The target is a cyclophilin-like fold protein from Streptococcus: MRIHQRLGPSDTRHTMVTSPIEIAIQLGEVVVTAYLTDTQVAKTLIANLPLTTMACTGINDACGQIMPLPYQASDVQGGWFNGDICYDPSGDWFSIYTGGENAKPHLREIFLGQLANANDIKLVNSQLNGDEIPLTLSLKKGEREGNKASGIKI

The starting design is an 88-residue minibinder: MSKNPFEVREYEGKYIVVRKLTDDPDVVAFISPKVDLAAGSFSFAADPKTKEIETFDTEEEAEEFAKKLGEVYEKKKRERRERLDGDD

Folding the sequences together gives this model.
């Protein structure tokens, strides 16, 4: 007889801390601000910025390949709220969710933070074309650093 | 999606692999040296002036890496899309 683990999604999805770290996300043609939480997983990502990758786009998300990040069980949530920024350890994806917050409550997501402005969900959605697009992550220490273009000419 | 978007380029006397980002061939992303393709691990470097990039002594080594990188990346993308967008 198999023992059933109580592995259901958290009834309480994570929310932001009071003093988050700000990052700039350039996704294709738009730039948005995100707040990252103070967990080890989020701090590890921050220590590796700036970072350029390619995002693949789906119906409700853009996700870019990053490096493996260390996380704790307490960082895990079931599914996401729209506007959440998550790490998916099954393929080391940095994920921006824009929809479908009730469709997949069983998926384990590692909370990193959320978009700073809920109106930016529409801007991120405008870039979801079913193809790959550039994704650049950078610390928002100053406006000049947050305005760097994605990609680098050789 | 018919062709491998990872390409070999000469760079500072070595060979590197880049990912095309636009129709402009000079706008590319670089590959981090911390890569383990057997484990399905790789990432893009942000800026070769500030981050190390994966380099190769020969074109043949870079071409083999680019081929394997393309295969791993396509597999990861398919698995992600099926999980999030698929009903099946």
């Amino acid at each position: 007889m198999r023992i059933h683990q109580r592995l259901g999604p958290s009834d309480t999805r994570h929310t932001m801390v009071t003093s988050p770290i700000e990052i700039a996300i350039q996704l294709g043609e738009v730039v948005v601000t995100a707040y990252l939480t103070d967990t080890q997983v989020a701090k590890t990502l921050i220590a590796n910025l700036p970072l350029t990758t390619m995002a693949c786009t789906g119906i409700n998300d853009a996700c870019g390949q990053i490096m493996p990040l260390p996380y704790q069980a307490s960082d895990v949530q079931g599914g996401w709220f729209n506007g959440d920024i998550c790490y998916d350890p099954s393929g080391d994806w940095f994920s921006i969710y824009t929809g479908g917050e009730n469709a997949k409550p069983h998926l384990r997501e590692i909370f990193l933070g959320q978009l700073a402005n809920a109106n930016d969900i529409k801007l991120v959605n405008s870039q979801l074309n079913g193809d790959e697009i550039p994704l650049t992550l950078s610390l928002k220490k100053g406006e000049r650093e947050g305005n760097k273009a994605s990609g680098i000419k050789i | 999606m018919s062709k491998n978007p990872f390409e070999v380029r000469e760079y500072e006397g070595k060979y590197i692999v880049v990912r095309k980002l636009t129709d402009d061939p000079d706008v590319v992303a670089f590959i981090s040296p911390k890569v383990d393709l057997a484990a399905g691990s790789f990432s893009f470097a942000a800026d070769p002036k500030t981050k190390e990039i994966e380099t190769f002594d020969t074109e043949e080594e870079a071409e083999e890496f680019a081929k394997k990188l393309g295969e791993v990346y396509e597999k990861k993308k398919r698995e992600r899309r099926e999980r999030l967008d698929g009903d099946d």

The site runs across the target's strands and neighbouring loops. It mixes greasy side chains, including Met54, Cys56 and Trp93, with polar Gln65 and the acids Asp61, Asp88 and Glu132. The binder meets it with a helix, a strand and several loops. All structures and binding effects here are computed predictions, not experimental findings. Each variant changes the binder and is compared with the working design, the best so far.

Would Phe44 to Ile with Asp85 to Leu make the binder bind any differently?

Prediction: No, essentially no differently. Isoleucine takes over the loop phenylalanine's packing against the target's Thr53, suggesting that a ring is optional. In the helix, Leu85 removes a charge near the target's like-charged Asp61 but forfeits a backbone hydrogen bond to its Ile59. The starting design stays.

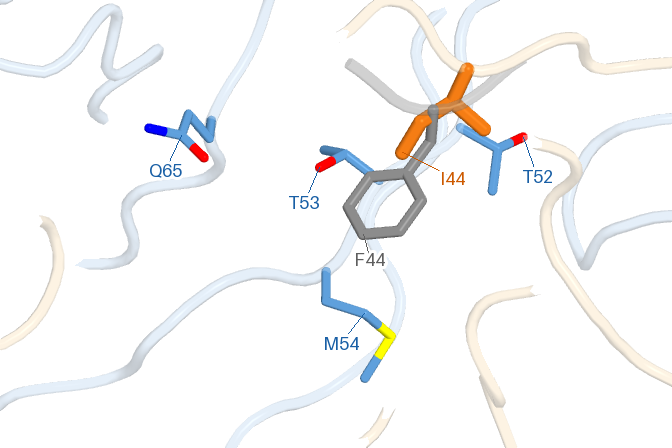
Phe44 to Ile near the target's Thr53 and Gln65, with the old side chain gray, the new one orange and target residues blue. Throughout, dashed lines are the polar contacts of just the one model drawn; the text follows the consensus of the predictions, so the two can differ.

Is the variant with Val28 to Thr and Phe42 to Leu affinity-enhancing, affinity-reducing or neutral?

Prediction: Neutral. These loop positions give up their packing on the target's Ile154 and Gln65, respectively. The binder shifts, and its Phe44 and Tyr73 reach Gln65 instead, which may compensate. Neither replacement is kept.

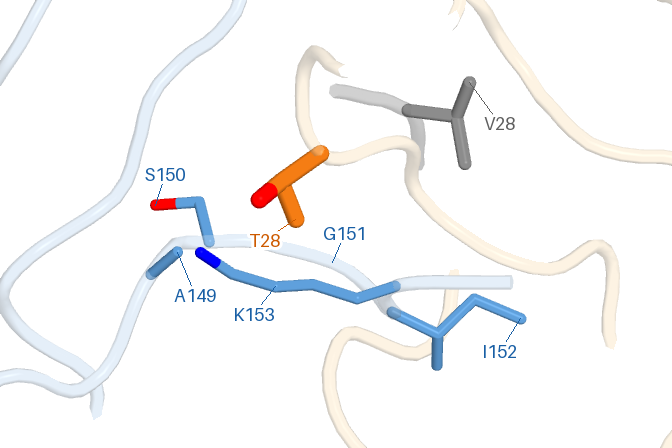
Val28 to Thr by the target's Ala149 through Lys153, with the old binder laid onto the new pose.

What effect do Lys34 to Pro and Asp36 to Asn have on interface affinity?

Prediction: Strongly enhancing. Neither loop position holds a steady contact before or after, and the binder merely gains packing between its Phe44 and the target's Gln65. Proline restricts the backbone and might steady the loop, but the contacts do not explain so large a gain. Both replacements enter the working design.

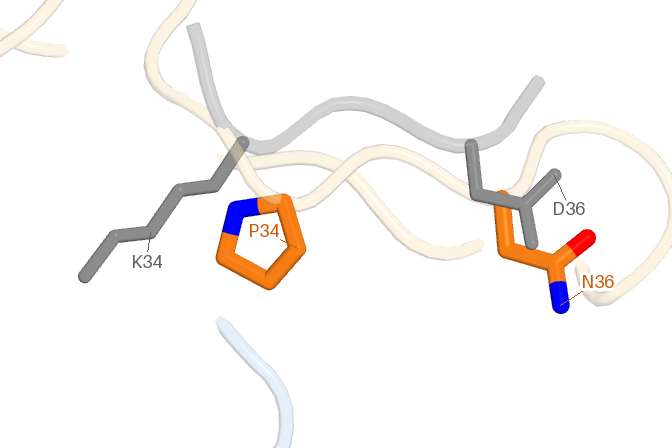
Lys34 to Pro and Asp36 to Asn, with no target residue close enough to draw.

Do Lys76 to Arg and Arg81 to Lys affect how the binder binds?

Prediction: They seem to: binding weakens. Arg76 forms a salt bridge with the target's Asp92 but loses lysine's hydrogen bond to its Gln65. Lys81 no longer bridges to the target's Asp61 or packs on its Gly58. Both helix positions stay positive, so reach and shape probably matter beyond charge. The pair is dropped.

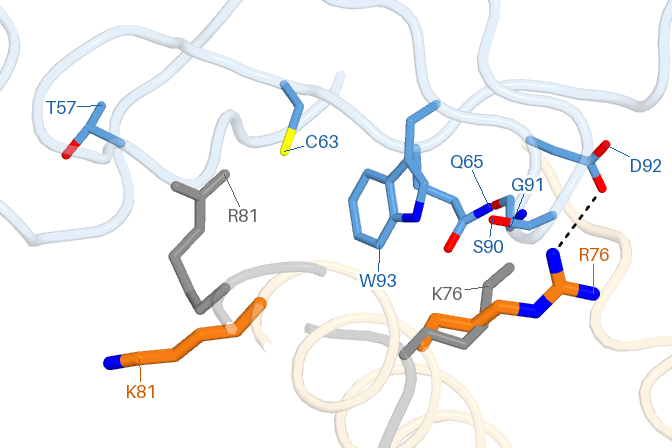
Lys76 to Arg and Arg81 to Lys, with target residues including Thr57, Gln65, Gly91 and Asp92.

Would Leu21 to Ile with Thr50 to Ser change how tightly the binder holds?

Prediction: Yes, it binds more weakly. Loop residue Leu21 rests on the target's Thr52 and Met54, whereas isoleucine, branching closer to the backbone, trades Met54 for Thr53. Position 50, also in a loop, has no steady contact either way. Leaving the methionine is a plausible cost, and the working design stands.

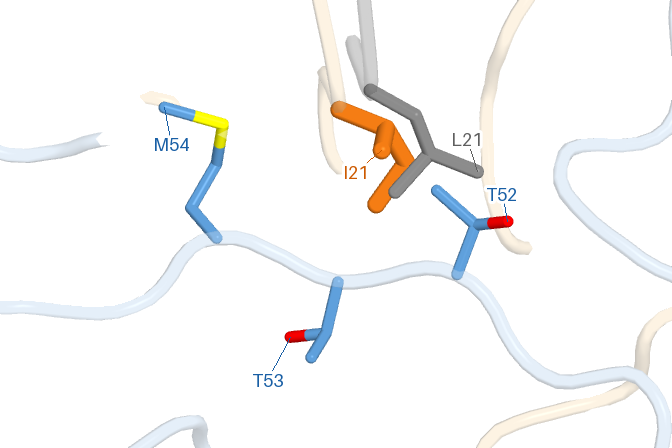
Leu21 to Ile beside the target's Thr52, Thr53 and Met54, with the old binder laid onto the new pose.

How should the variant with Val27 to Pro and Lys77 to Tyr be classified?

Prediction: Affinity-enhancing. In the helix, Tyr77 still packs against the target's Cys56 and Glu132, although lysine's salt bridge to Glu132 and contact with Trp93 disappear. A broad ring may suit this partly greasy surface better than a charge. Loop position 27 makes no steady contact but could contribute indirectly. Both are carried forward.

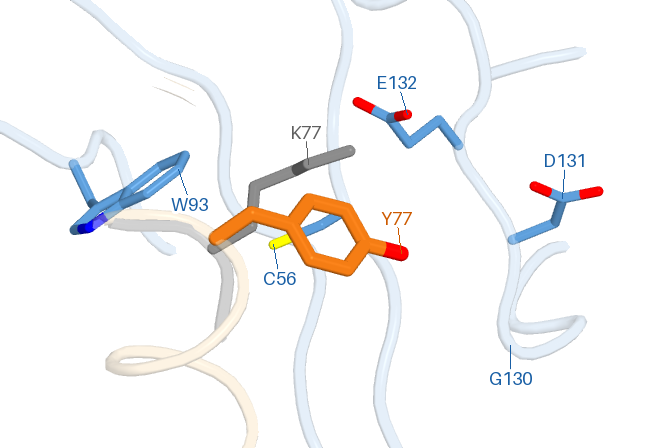
Lys77 to Tyr among the target's Cys56, Trp93 and Glu132.

Are Phe42 to Met and Lys76 to Tyr enhancing, neutral or detrimental to affinity?

Prediction: Strongly detrimental. Met42 only grazes the target's Gln65, where phenylalanine packed. Tyr76 still lies against the target's Gly91 but loses lysine's hydrogen bonds to that backbone and to Gln65. Loosening the hold on Gln65 from both loop and helix may explain the drop. Neither is kept.

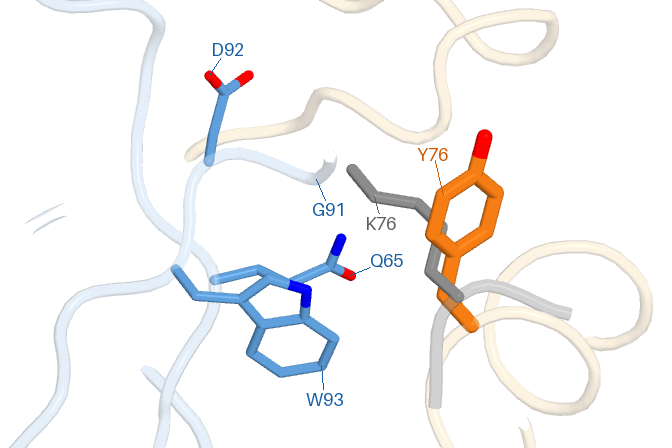
Lys76 to Tyr near the target's Gln65, Gly91, Asp92 and Trp93.

Does binding respond to Arg19 to Gln with Phe42 to Trp?

Prediction: It seems to: binding weakens sharply. On the binder's strand, Gln19 keeps the contact with the target's Met54 but cannot form arginine's salt bridge to its Glu132. Trp42 only skims Gln65, and the binder's neighbouring Ser43 and Phe44 lose packing too, suggesting that the larger ring unsettles the loop. The variant is set aside.

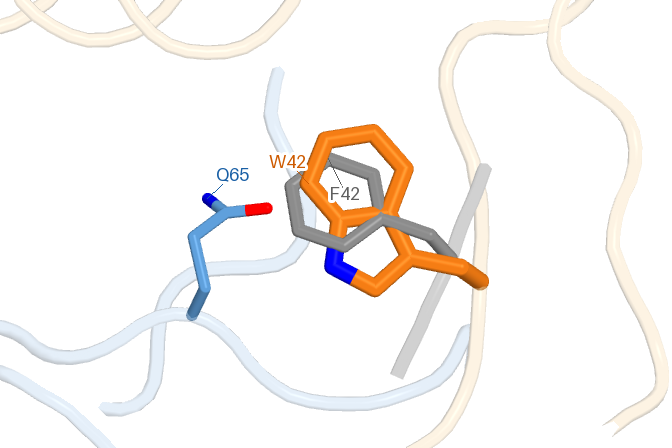
Phe42 to Trp beside the target's Gln65.

Would Phe42 to Arg with Asp85 to Asn leave the binder binding differently?

Prediction: Yes, much more weakly. Arg42 leaves the target's Gln65, and Asn85 loses the hold on its Ile59. The binder shifts, and its Lys76 stops hydrogen bonding to Gln65. Since the earlier Leu85 variant tolerated losing Ile59, the charged residue at 42 is the likelier culprit. Both are discarded.

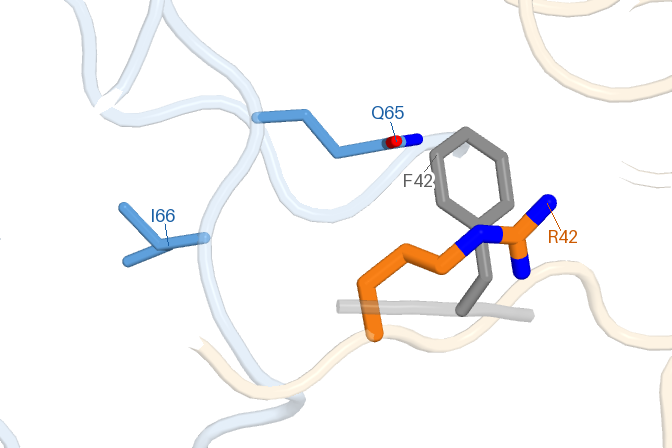
Phe42 to Arg near the target's Gln65 and Ile66.

Which class fits the variant with Arg19 to Leu and Arg83 to Phe: affinity-enhancing, affinity-reducing or neutral?

Prediction: Affinity-enhancing. Leu19 stays on the target's Met54 and, in the helix, Phe83 stays on its Leu107, both natural hydrophobic pairings. The arginines' salt bridges to the target's Glu132 and Asp88 go, as do hydrogen bonds from position 83. Meanwhile the binder's Tyr77 gains packing and a backbone hydrogen bond at Met54. Close nonpolar fit seems worth more here than those charges, and both replacements join the working design.

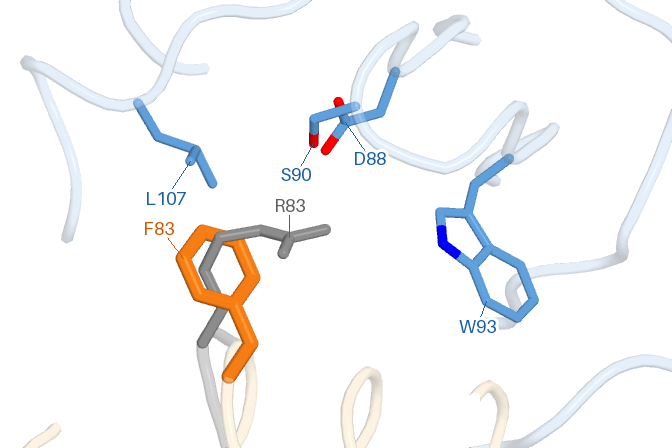
Arg83 to Phe among the target's Asp88, Ser90, Trp93 and Leu107.

What do Tyr77 to Lys and the binder's Asp88 to Phe do to interface affinity?

Prediction: They are detrimental. Tyr77 now spans the target's Met54, Cys56, Gln65, Trp93 and Glu132, with backbone hydrogen bonds to Met54 and Gln65. Lysine restores a salt bridge but touches only Glu132. At the binder's tip, previously free of steady contacts, Phe88 merely brushes the target. Losing the tyrosine is the likely cost, and the pair is dropped.

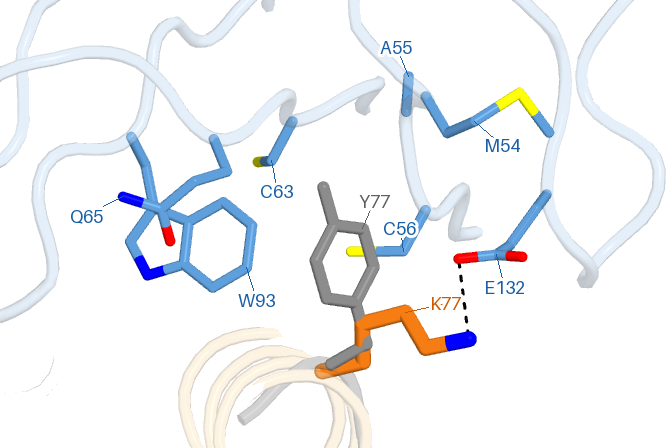
Tyr77 to Lys with target residues including Met54, Cys56, Gln65, Trp93 and Glu132.

Do Tyr73 to Phe and Gly86 to Glu affect binding?

Prediction: They don't appear to. In the helix, Phe73 loses the hydrogen bond to the target's Glu132 but still packs there and adds its Met54, so the ring may matter more than the hydroxyl. In the tail, Glu86 turns a glancing contact with the target's Lys104 into a backbone hydrogen bond. The working design is unchanged.

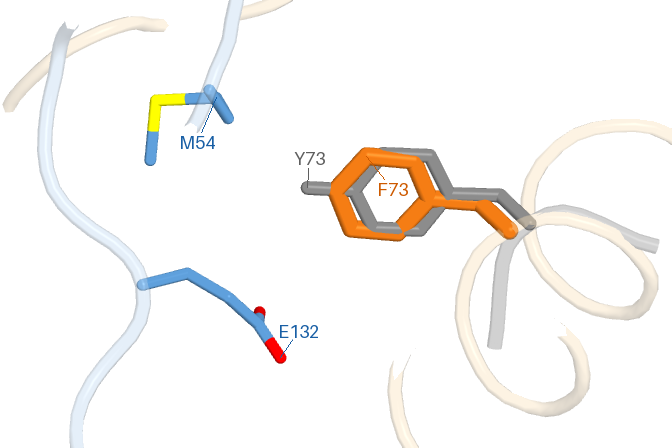
Tyr73 to Phe beside the target's Met54 and Glu132.

Would Ala29 to Lys with Leu84 to Ala alter the strength of binding?

Prediction: Yes, it becomes much weaker. Loop residue Lys29 packs on the target's Thr52, which alanine only grazed. In the helix, Leu84 lightly touches the target's Cys63, Tyr97, Leu107 and their neighbours, while Ala84 offers just a backbone hydrogen bond to Asn60. Leucine may be useful filler, though contacts also change at the binder's Ser43, Tyr73 and Tyr77. Neither replacement stays.

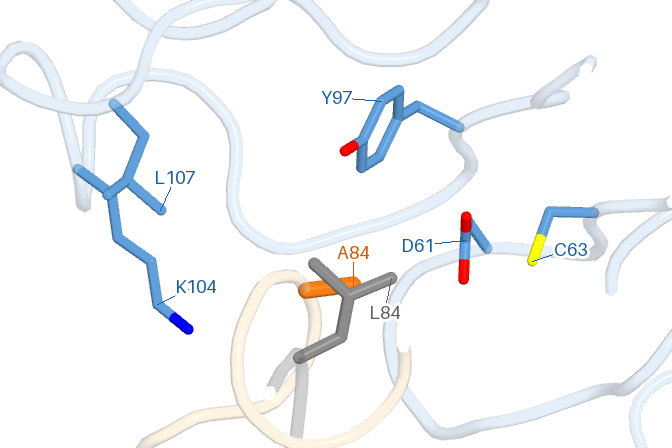
Leu84 to Ala amid the target's Asp61, Cys63, Tyr97, Lys104 and Leu107.

How does the variant with Lys76 to Pro and Arg80 to Lys rate for affinity?

Prediction: Strongly affinity-reducing. Pro76 loses the hydrogen bonds to the target's Gln65 and Gly91, and proline tends to disrupt helices. Lys80 retains the salt bridge to the target's Asp88, but not the hydrogen bonds that arginine's broad head makes with Ser95 and Tyr97. Either loss could be costly, and the variant is dropped.

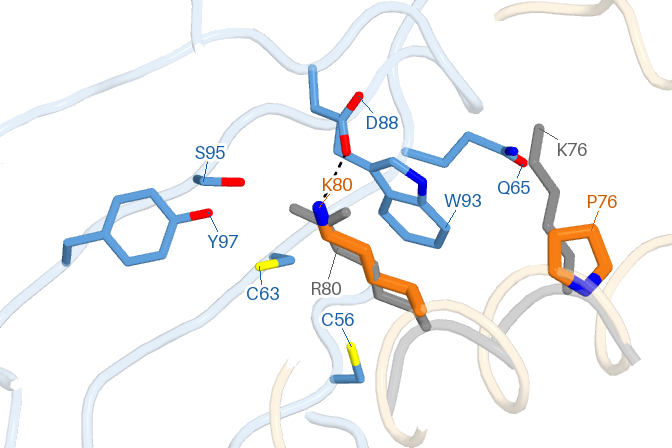
Arg80 to Lys and Lys76 to Pro, with target residues including Gln65, Asp88, Trp93, Ser95 and Tyr97.

Is the effect of Ala46 to Val with Gly86 to Lys enhancing, neutral or detrimental?

Prediction: Detrimental. In its loop, Val46 packs on the target's Pro50, Leu51 and Thr52, where alanine scarcely reached. Lys86 gains a backbone hydrogen bond to the target's Lys104. These added contacts do not explain the decline, though neighbouring lysines might repel. Both are left behind.

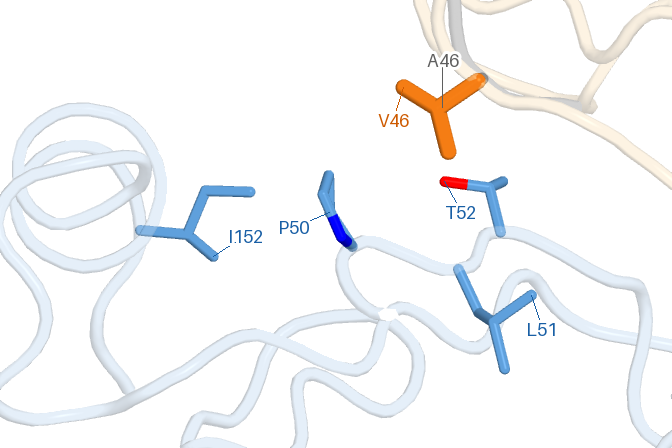
Ala46 to Val by the target's Pro50, Leu51, Thr52 and Ile152.

Do Leu19 to Val and Lys51 to Asn make a difference to binding?

Prediction: They seem to: binding weakens. Val19 still meets the target's Met54, though its shorter side chain may cover it less well. Loop residue Asn51 loses lysine's faint contacts with the target's Asn48, Leu51 and Met67. Such small changes leave the cause unclear, and the working design stands.

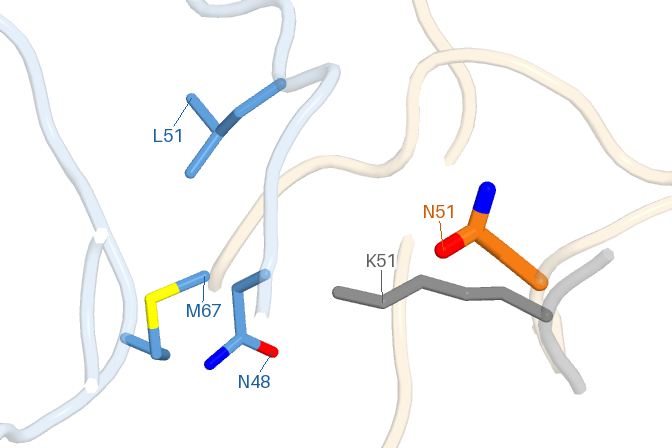
Lys51 to Asn near the target's Asn48, Leu51 and Met67.

Would Ser43 to Leu with Leu84 to Ile have the binder binding any differently?

Prediction: Yes, more weakly. Leu43 extends the loop's packing from the target's Met67 to its Ile66. Ile84 exchanges leucine's light, scattered contacts for a backbone hydrogen bond to the target's Lys104. As with the Ala84 variant, leucine's shape may be missed, though position 43 could share the blame. Neither is adopted.

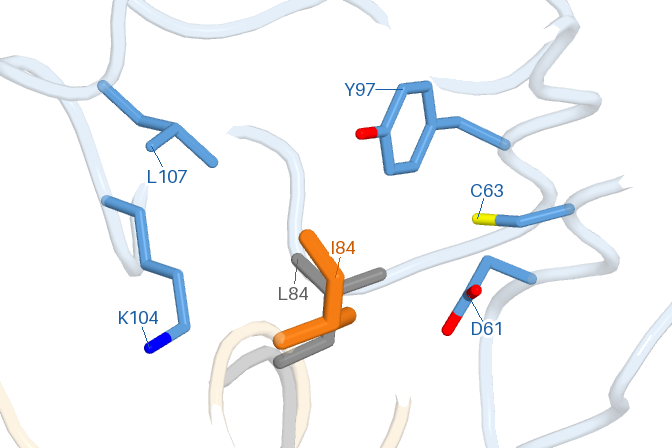
Leu84 to Ile among the target's Asp61, Cys63, Tyr97, Lys104 and Leu107.

Does the variant with Phe44 to Asn and Tyr73 to Lys enhance affinity, reduce it or leave it alone?

Prediction: It reduces affinity. Asn44 leaves the target's Thr53 to hydrogen bond with the backbone of its Thr52. Lys73 swaps ring packing and a hydrogen bond at the target's Glu132 for a salt bridge. The Ile44 and Phe73 variants were tolerated, so both positions seem to prefer nonpolar bulk. The pair is dropped.

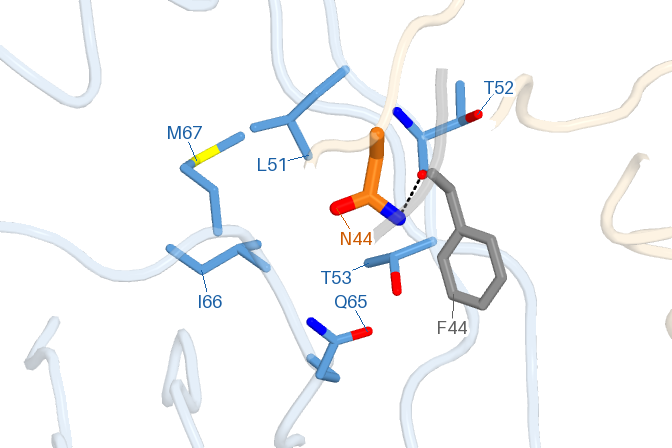
Phe44 to Asn with target residues including Thr52, Thr53, Gln65 and Met67.

The best design overall carries Arg19 to Leu, Val27 to Pro, Lys34 to Pro, Asp36 to Asn, Lys77 to Tyr and Arg83 to Phe. It is predicted to bind far better than the start, with a confidently modelled interface.

Its sequence is: MSKNPFEVREYEGKYIVVLKLTDDPDPVAFISPPVNLAAGSFSFAADPKTKEIETFDTEEEAEEFAKKLGEVYEKKYRERREFLDGDD

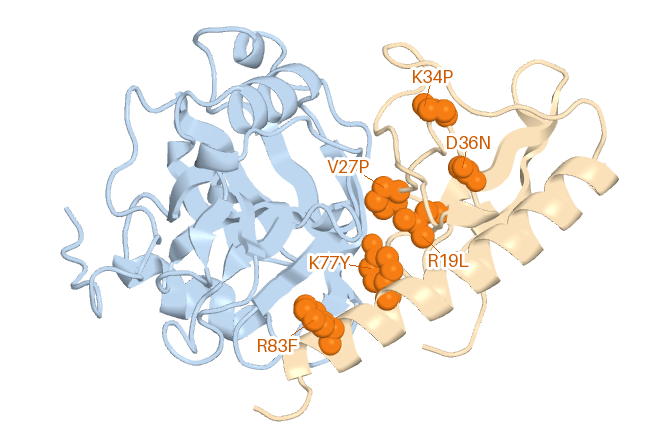
The whole final complex, with the target pale blue, the binder pale orange and side chains that differ from the start as orange spheres.

What does this target want? Every variant paired its replacements, so single-position preferences are inferences. The predictions favor a helix that lays Tyr77 across the target's Met54, Cys56 and Trp93, with another aromatic ring at 73 against Glu132, Phe83 on Leu107 and leucine at 84. They favor keeping precisely placed positive side chains: Lys76 for the target's Gln65 and Gly91, Arg80 for its Asp88, Ser95 and Tyr97, and Arg81 for its Asp61.

Outside the helix, they favor leucines at 19 and 21 over the target's Met54, phenylalanine at 42 against Gln65 (leucine is tolerated), and a hydrophobic residue at 44 on Thr53. Pro27, Pro34 and Asn36 are worth retaining despite making no steady contact. The predictions argue against methionine, tryptophan or arginine at 42, swapping arginine and lysine as though they were equivalent, and giving up a well-seated ring for a salt bridge.